# Swapping residues in a nanobody against a UrcA family protein

The target is a UrcA family protein from Sinirhodobacter populi: MAAVRHIAGLVLPALLASGMARAQDAAPEPPKEEIAYLGIETRMIDPELVEMRAALKGGASDEAITAYLRCAVAQYALIRGMDTARQIRTVVSERFGKWTGEAVYMIGKGHPRGFDRVEAQEMVGECAVKGIPTV

The starting nanobody, numbered sequentially along its chain: QVQLQESGGGLVQAGGSLRLSCAASGTIFSLDDMGWYRQAPGKQREWVAGILFNGVAVYADFVKGRFTISRDNAKNTVFLQMNSLKPEDTAVYYCNRGFFAGSPGNNPWGKGTQVTVSS

Computed backbone of the complex, before any changes:
Amino acid sequence: MAAVRHIAGLVLPALLASGMARAQDAAPEPPKEEIAYLGIETRMIDPELVEMRAALKGGASDEAITAYLRCAVAQYALIRGMDTARQIRTVVSERFGKWTGEAVYMIGKGHPRGFDRVEAQEMVGECAVKGIPTV
Amino acid sequence: QVQLQESGGGLVQAGGSLRLSCAASGTIFSLDDMGWYRQAPGKQREWVAGILFNGVAVYADFVKGRFTISRDNAKNTVFLQMNSLKPEDTAVYYCNRGFFAGSPGNNPWGKGTQVTVSS
């Protein structure tokens, strides 16, 4: 008889928890900083070495330009028919809110050992999730 | 520094063809990867196609086989063959170094070449 209160079937709380999840999903996301990605230049310096230049505005630190370069080289490696890249050097500078990265990467096939490697297909997927552009 | 001169644009009816040229001077062109871009009135400049130093080409999805990018490194020239043109292809077309969004600021854009496609 009082079982009707168990309409706490509202137990739909699972659904309401879904609704609460929707409410949680509706929680305002923090404002995103708008990054203007200014493009990627590439130049061959050796059959396995590519020189890259990238620029952006609106980044708070050098991590944004470094991420842009990694995304760019990942896509570049795939376009070259390769599947990996490894950082040789990167120089980052900032002037008047413009971040510039100049890098040299070695691109190749297989899993190069070492520090600062990029698995191209995996990285392109990560970049898409993060909203960092590639070609 | 690289100077860029686009040419070959014009007025064409829908379904027609145009061949654009981009003459580059300055640095060692044959090692640079190059791109074509376009900008319609009131829109942001958008990448159309890119070509690696070795001739490997990539295209934006909207091209759908209608355009072909090529290069002649002996002449420091990049080409864009545009077939099956549509009114939505109307824009100023530019070439530059780079694949995506533009050159990072050291290569100025050329004046471009106007392509107008009438219905």

All structures and binding outcomes here are computed predictions, not laboratory measurements.

## L31G/N106M

What happens when CDR1 loses a side chain and CDR3 gains a greasy one? Binder L31 rests on target R43 and shares a backbone hydrogen bond with target M44, while binder N106 grazes target R53.

Predicted affinity is higher, and L31G/N106M becomes the baseline for further swaps. G31 keeps the backbone bond, and M106 lies against target R53 and T100. Methionine's reach may help, though either swap could be responsible.

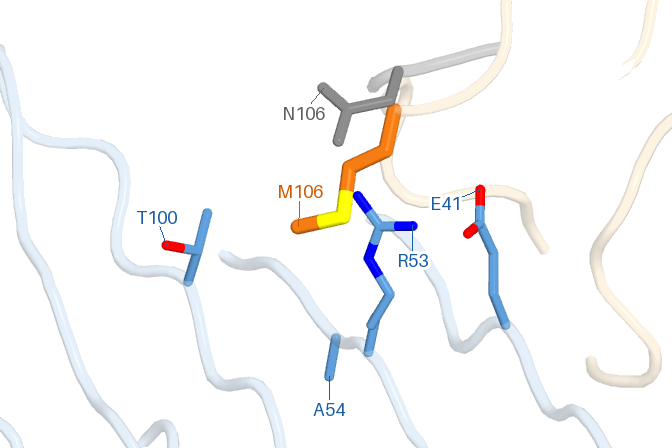
N106M, with the old side chain gray, the new one orange, and target E41, R53, A54 and T100 blue. Dashes in these pictures mark polar contacts in a single prediction; only those that persist from model to model count as bonds in the text.

## S30G/G102N

Does it pay to add one glycine and remove another? Binder S30 has no stable contact, while G102 bonds backbone to backbone with target I40.

The variant is predicted to bind worse, so the baseline stays. Neither new residue holds a contact, and binder S103 and P104 lose contacts along the target's L38–E41 stretch. This arrangement of CDR3 may depend on glycine's flexibility.

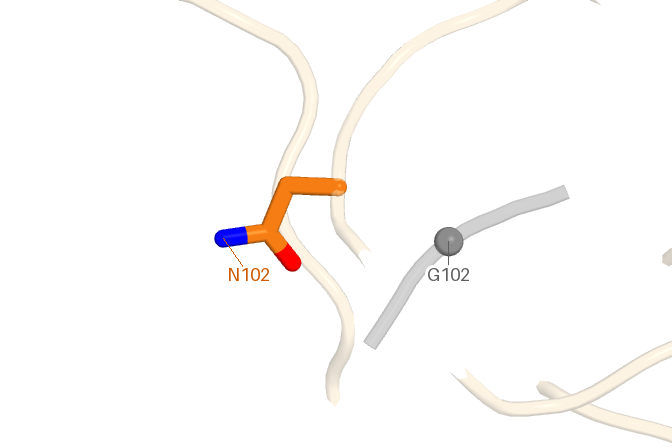
G102N, with the old binder laid onto the new pose and no target residue near enough to draw.

## V58P/R97K/G102P

How do two prolines and a lysine fare? Binder V58 touches target I79 and V135, binder R97 forms a salt bridge with target E41, and G102 has its backbone bond.

This is a poorer predicted binder. K97 keeps the bridge, but P58 loses its contacts and P102 only brushes target L38. Proline restricts the backbone and cannot donate a hydrogen bond, which may matter at either site.

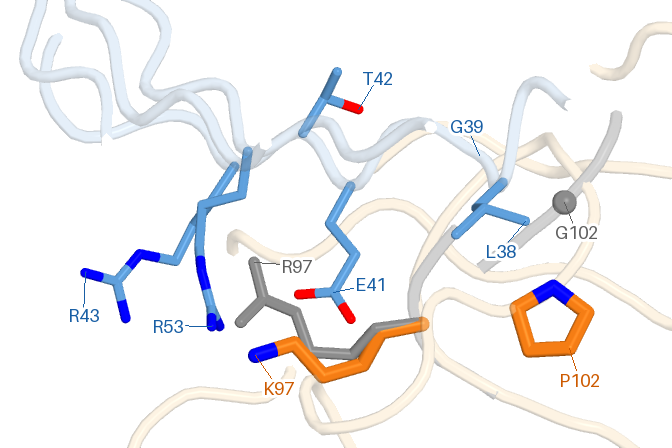
R97K/G102P beside target L38, E41, R43 and R53.

## D32S/S103K

Would a more positive binder suit this target? Binder D32 pairs with the charge of target R43, and binder S103 bonds to the backbone of target L38.

Predicted affinity is far lower, and the binder cannot be placed reliably. Losing the salt bridge or crowding CDR3 with lysine could be responsible, but there are no dependable contacts to check.

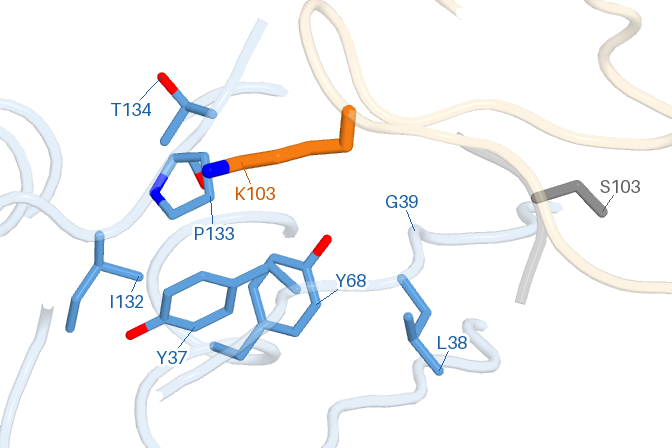
S103K laid onto the baseline pose, near target L38, Y68 and P133.

## F100P/N107D

Can CDR3 trade a phenylalanine for proline and take on an acid? Binder F100 nestles among target I40, A72, Q75, Y76 and V135, whereas binder N107 hardly reaches target E41.

The design is predicted to bind far worse, with no trustworthy pose. Removing so well surrounded a ring seems the likelier cause, though D107 might also repel target E41.

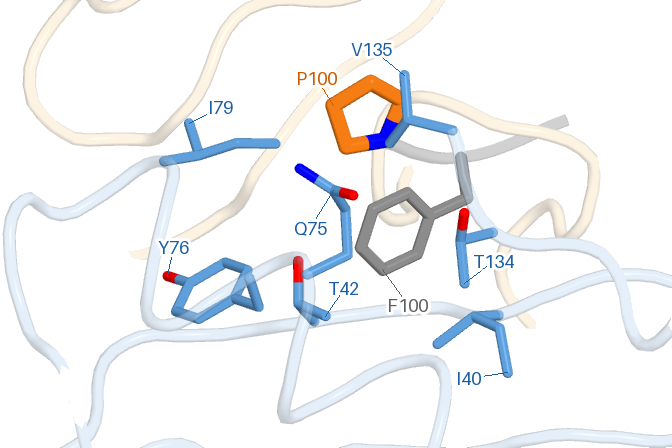
F100P laid onto the baseline pose, among target I40, Q75, Y76 and V135.

## D33E/F99L

What about a longer acid and a smaller hydrophobe? Binder D33 hydrogen-bonds to target T42 and Y76 and pairs backbones with T42. Binder F99 leans on target I79 and V135.

The result is a far poorer predicted binder. E33 keeps those bonds, and both new side chains press on target Y76, which binder L52 no longer touches. Crowding there is possible, but the contacts hardly explain so large a drop.

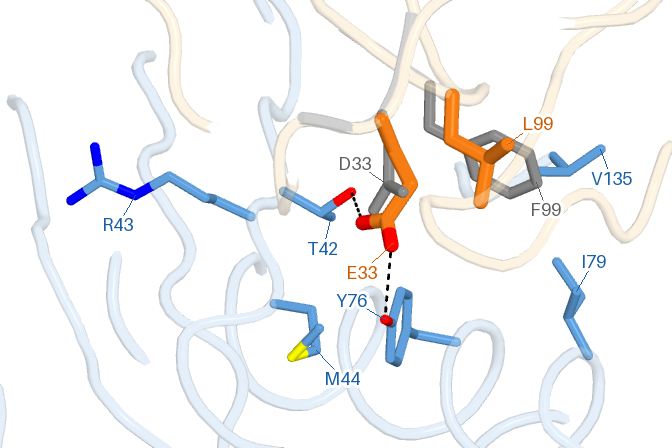
D33E/F99L with target T42, Y76, I79 and V135.

## D33R/F53L/F100N

What follows from reversing a charge and replacing two rings? Binder D33 holds target T42 and Y76, binder F53 meets target M44 and R80, and binder F100 sits in the patch around target I40.

Predicted affinity is much lower, and no reliable complex emerges. Polar asparagine probably suits that largely hydrophobic patch poorly, but any of the swaps could contribute.

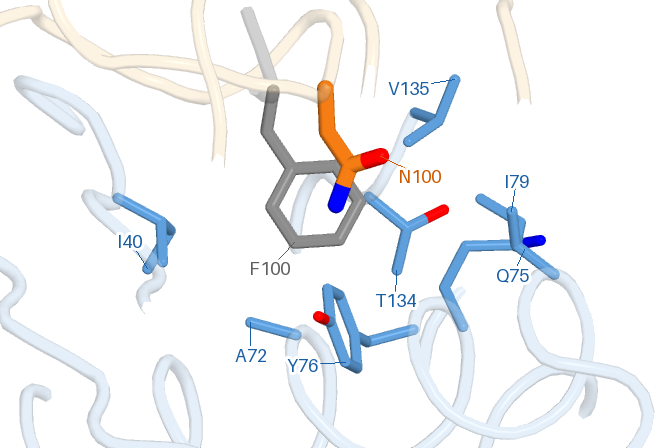
F100N laid onto the baseline pose, near target I40, A72, Q75 and Y76.

## D33E/G102K

Does glutamate behave differently alongside a lysine? At stake are binder D33's bonds to target T42 and Y76, and binder G102's bond to target I40.

This pair is predicted to bind much worse. E33 still hydrogen-bonds to both partners but loses the backbone pairing, and K102 merely skims target Y37 through I40. Two large drops with D33E suggest that glutamate is too long, though neither isolates it.

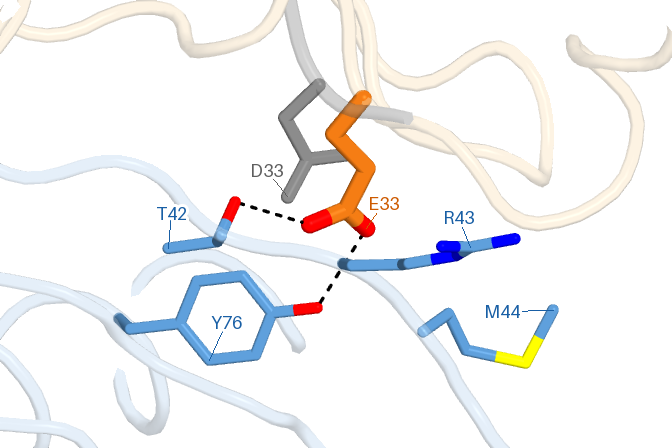
D33E beside target T42, R43, M44 and Y76.

## S30G/D32Y/N107G

Can a tyrosine, arriving with two glycines, replace a salt bridge? Binder D32 pairs with target R43, while binder S30 and N107 make little or no contact.

The trio gives a better predicted binder and becomes the baseline. Y32 lies against target R43, binder N54 reaches target M44, and binder F99 gains target T42 and Y76, although binder D33 loses its bond to Y76. An aromatic face plausibly suits arginine's flat end, and the glycines may help the loops settle.

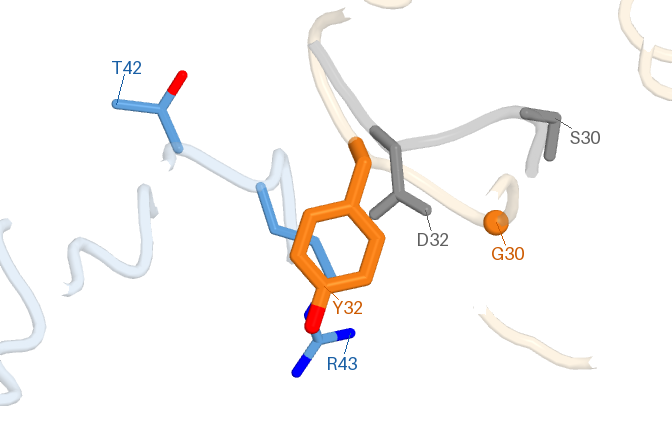
D32Y and S30G near target T42 and R43.

## G31T/L52I/F99A

What if bulk is redistributed across all three loops? Binder G31 bonds to the backbone of target M44. Binder L52 covers target Y76, I79 and R80, and binder F99 touches target T42, Y76 and I79.

Predicted affinity is lower. T31 adds contact with target R43, but I52 loses target Y76 and A99 holds nothing steadily. Thinner coverage of the target helix is a likely cost.

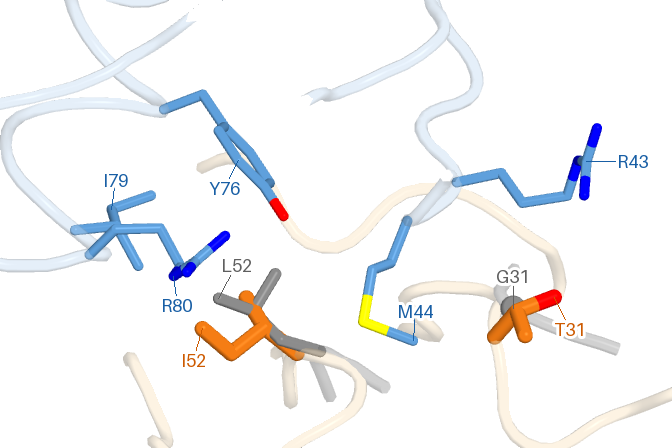
L52I and G31T with target R43, M44, Y76, I79 and R80.

## F99L/G102N

How do two previously tried swaps behave together? Binder F99 sits against target T42, Y76 and I79, and binder G102 has no lasting contact in this baseline.

The combination is predicted to bind better and is carried forward. L99 retains target Y76 and I79, while N102 meets target P133. Context probably explains the reversal: G102 no longer has a backbone bond to lose, and leucine now arrives without D33E.

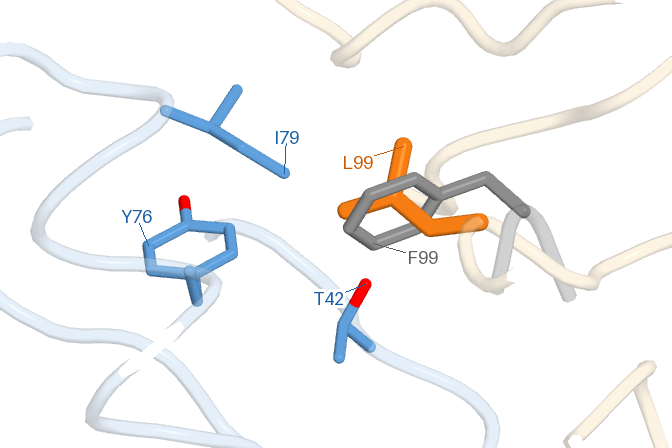
F99L beside target T42, Y76 and I79.

## F100H/G105S

Will histidine serve for phenylalanine, with a serine added nearby? Binder F100 now contacts target I40, T42, A72, Q75 and T134, while binder G105 grazes target I40 and E41.

The variant is a much poorer predicted binder. H100 only brushes target T134 and V135, S105 skims target L38, and binder S103 loses a hydrogen bond to target Y68. The patch seems to prefer a larger, less polar ring.

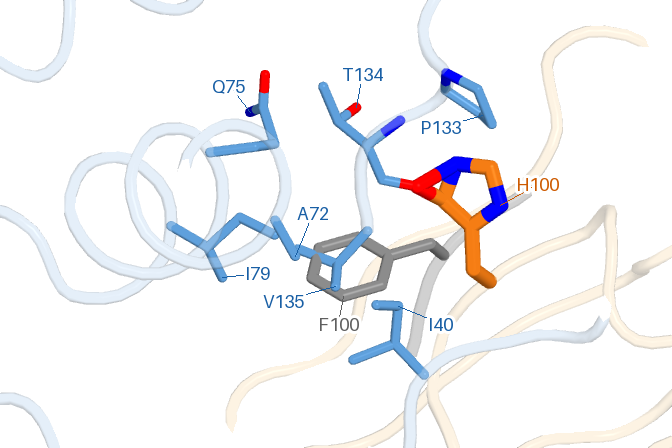
F100H with target I40, A72, Q75, T134 and V135.

## G31W/Y32S

Could the CDR1 aromatic sit one position earlier? Binder G31 offers just its backbone to target M44, and binder Y32 covers target R43.

Predicted affinity falls below the baseline's. W31 lies on target R43 and M44, but S32 scarcely engages, and binder S103 loses its bond to target Y68. Tryptophan's added contacts apparently do not repay the losses.

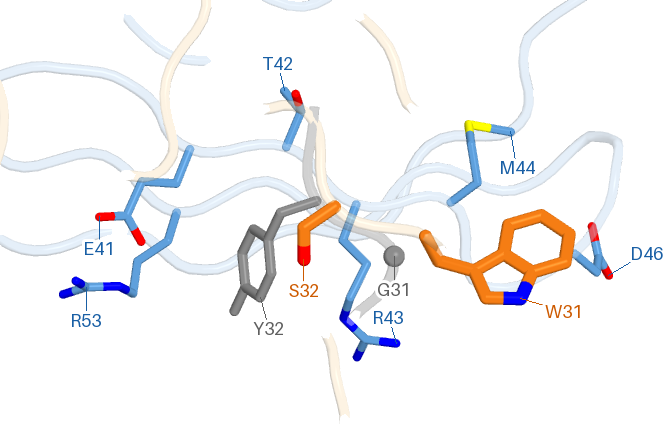
G31W/Y32S near target T42, R43 and M44.

## Y32D/M106N

What happens when two starting residues return? Binder Y32 rests on target R43, and binder M106 now spans target G39, E41, R53, A54 and A55.

The design is predicted to bind far worse. D32 restores its salt bridge, but N106 loses hold, the pose shifts, and binder R97 parts from target E41. This suggests that packing at these sites is worth more than the recovered charge pair.

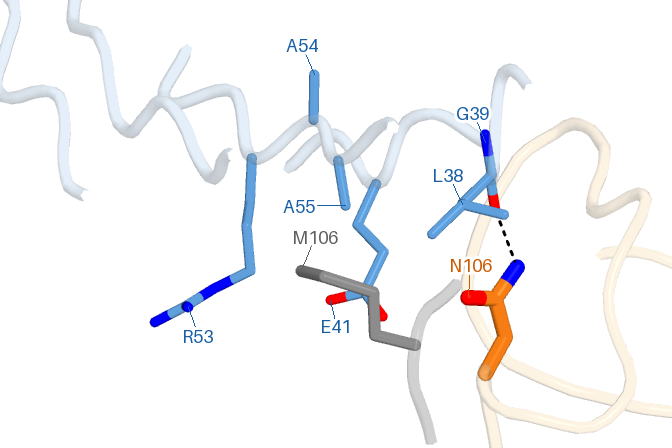
M106N with target G39, E41, R53, A54 and A55.

## G98S/G105L

Is there room for side chains on two CDR3 glycines? Binder G98 and G105 both lightly touch target I40, and the latter also target E41.

Predicted affinity is far lower. S98 meets target E41 and L105 meets target L38, but the binder shifts, loosening contacts made by its R97, F100 and S103. These glycines may permit a loop shape that larger residues disturb.

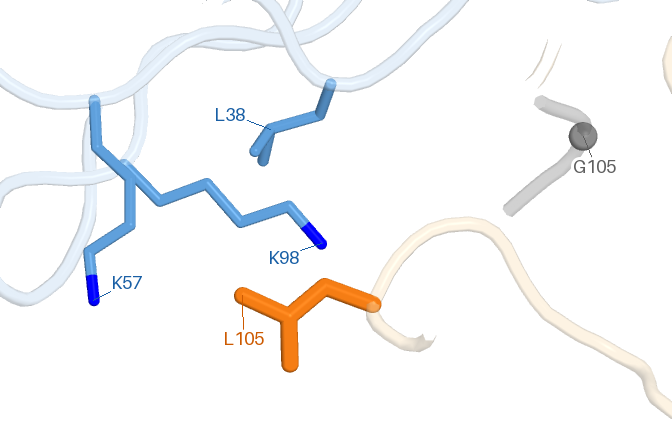
G105L near target L38, K57 and K98, with the old binder laid onto the new pose.

## G31Y/S103E

How does the interface take an extra ring and an acid? Binder G31 pairs backbones with target M44. Binder S103 tucks against target I40 and Y68, hydrogen-bonding to Y68 and the backbone of target P133.

A far poorer predicted binder results. Y31 keeps its bond and adds packing on target M44, but E103 only skirts target Y37 and L38. Glutamate is probably too large for serine's niche.

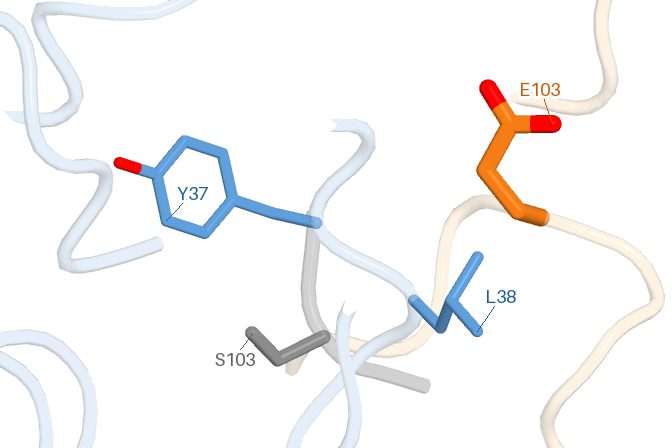
S103E near target Y37 and L38, with the old binder laid onto the new pose.

## F100L/S103R

Do leucine and arginine suit the area around target I40? Binder F100 and S103 both touch that residue, and reach target Q75 and Y68 respectively.

The pair is predicted to bind much worse. L100 contacts only target V135, and R103 grazes target Y37 through G39. Leucine likely underfills the ring's space, while arginine repeats the pattern of long, charged residues faring poorly in place of S103.

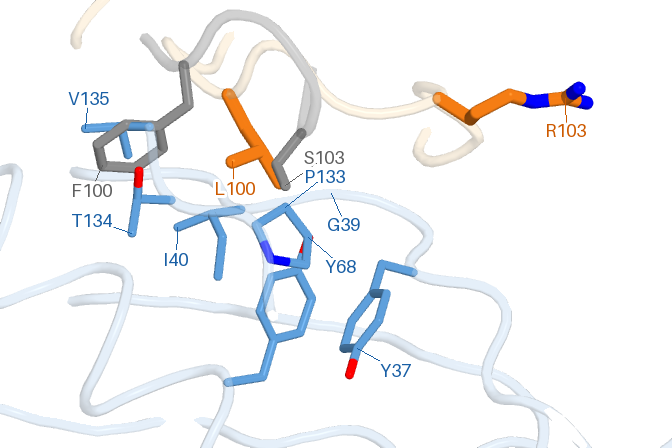
F100L/S103R with target Y37, I40, Y68 and V135.

## Y32L/D33T

Can branched side chains take over in CDR1? Binder Y32 leans on target R43, and binder D33 hydrogen-bonds to target T42.

Predicted affinity is much lower, and no convincing pose forms, so the baseline stands. The swaps may upset CDR1's alignment with the target strand, though no contacts are available to confirm this.

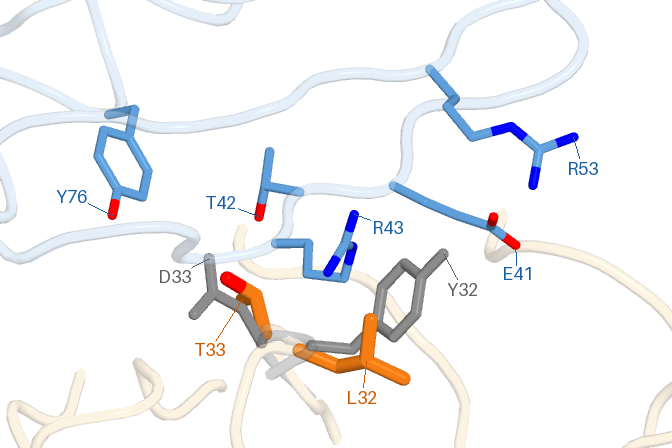
Y32L/D33T laid onto the baseline pose, near target T42, R43 and Y76.

## The design with S30G/L31G/D32Y/F99L/G102N/N106M/N107G

The best design overall carries these swaps. It is predicted to bind far better than the start, with a confidently modelled interface.

Its sequence is: QVQLQESGGGLVQAGGSLRLSCAASGTIFGGYDMGWYRQAPGKQREWVAGILFNGVAVYADFVKGRFTISRDNAKNTVFLQMNSLKPEDTAVYYCNRGLFANSPGMGPWGKGTQVTVSS

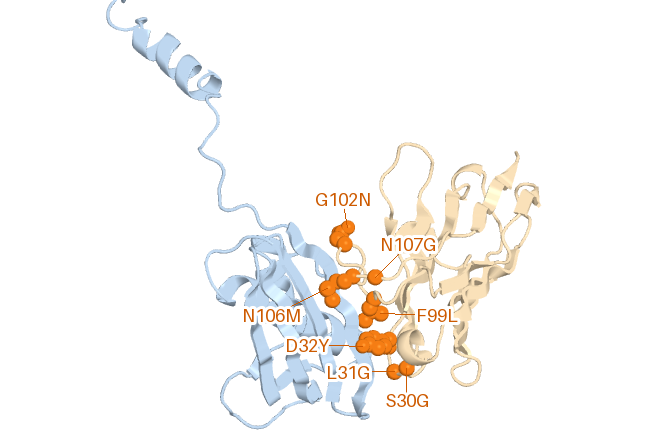
The final complex, with the target pale blue, the binder pale orange and side chains that differ from the start as orange spheres.

## What this target wants

The predictions favor a binder that follows the target's I40–M44 strand with backbone hydrogen bonds, here from binder G31, D33, P104 and M106. Along that strand, they favor an aromatic Y32 on target R43, a short acidic D33 at target T42, and a positive R97 opposite target E41.

Hydrophobic side chains supply much of the rest. Binder L52, V58 and L99 cover the helix around target I79, binder F53 meets target M44, and binder F100 fits between strand and helix. The long, flexible binder M106 reaches across to target R53–A55, while the small, polar binder S103 bonds to target Y68 and P133.

The predictions argue against replacing binder D33 or F100, putting long charged residues at 103, shrinking 99 to alanine, or enlarging G98 and G105. Every trial combines swaps, so these preferences are inferences, and a swap that accompanies a loss in one setting can be part of a gain in another.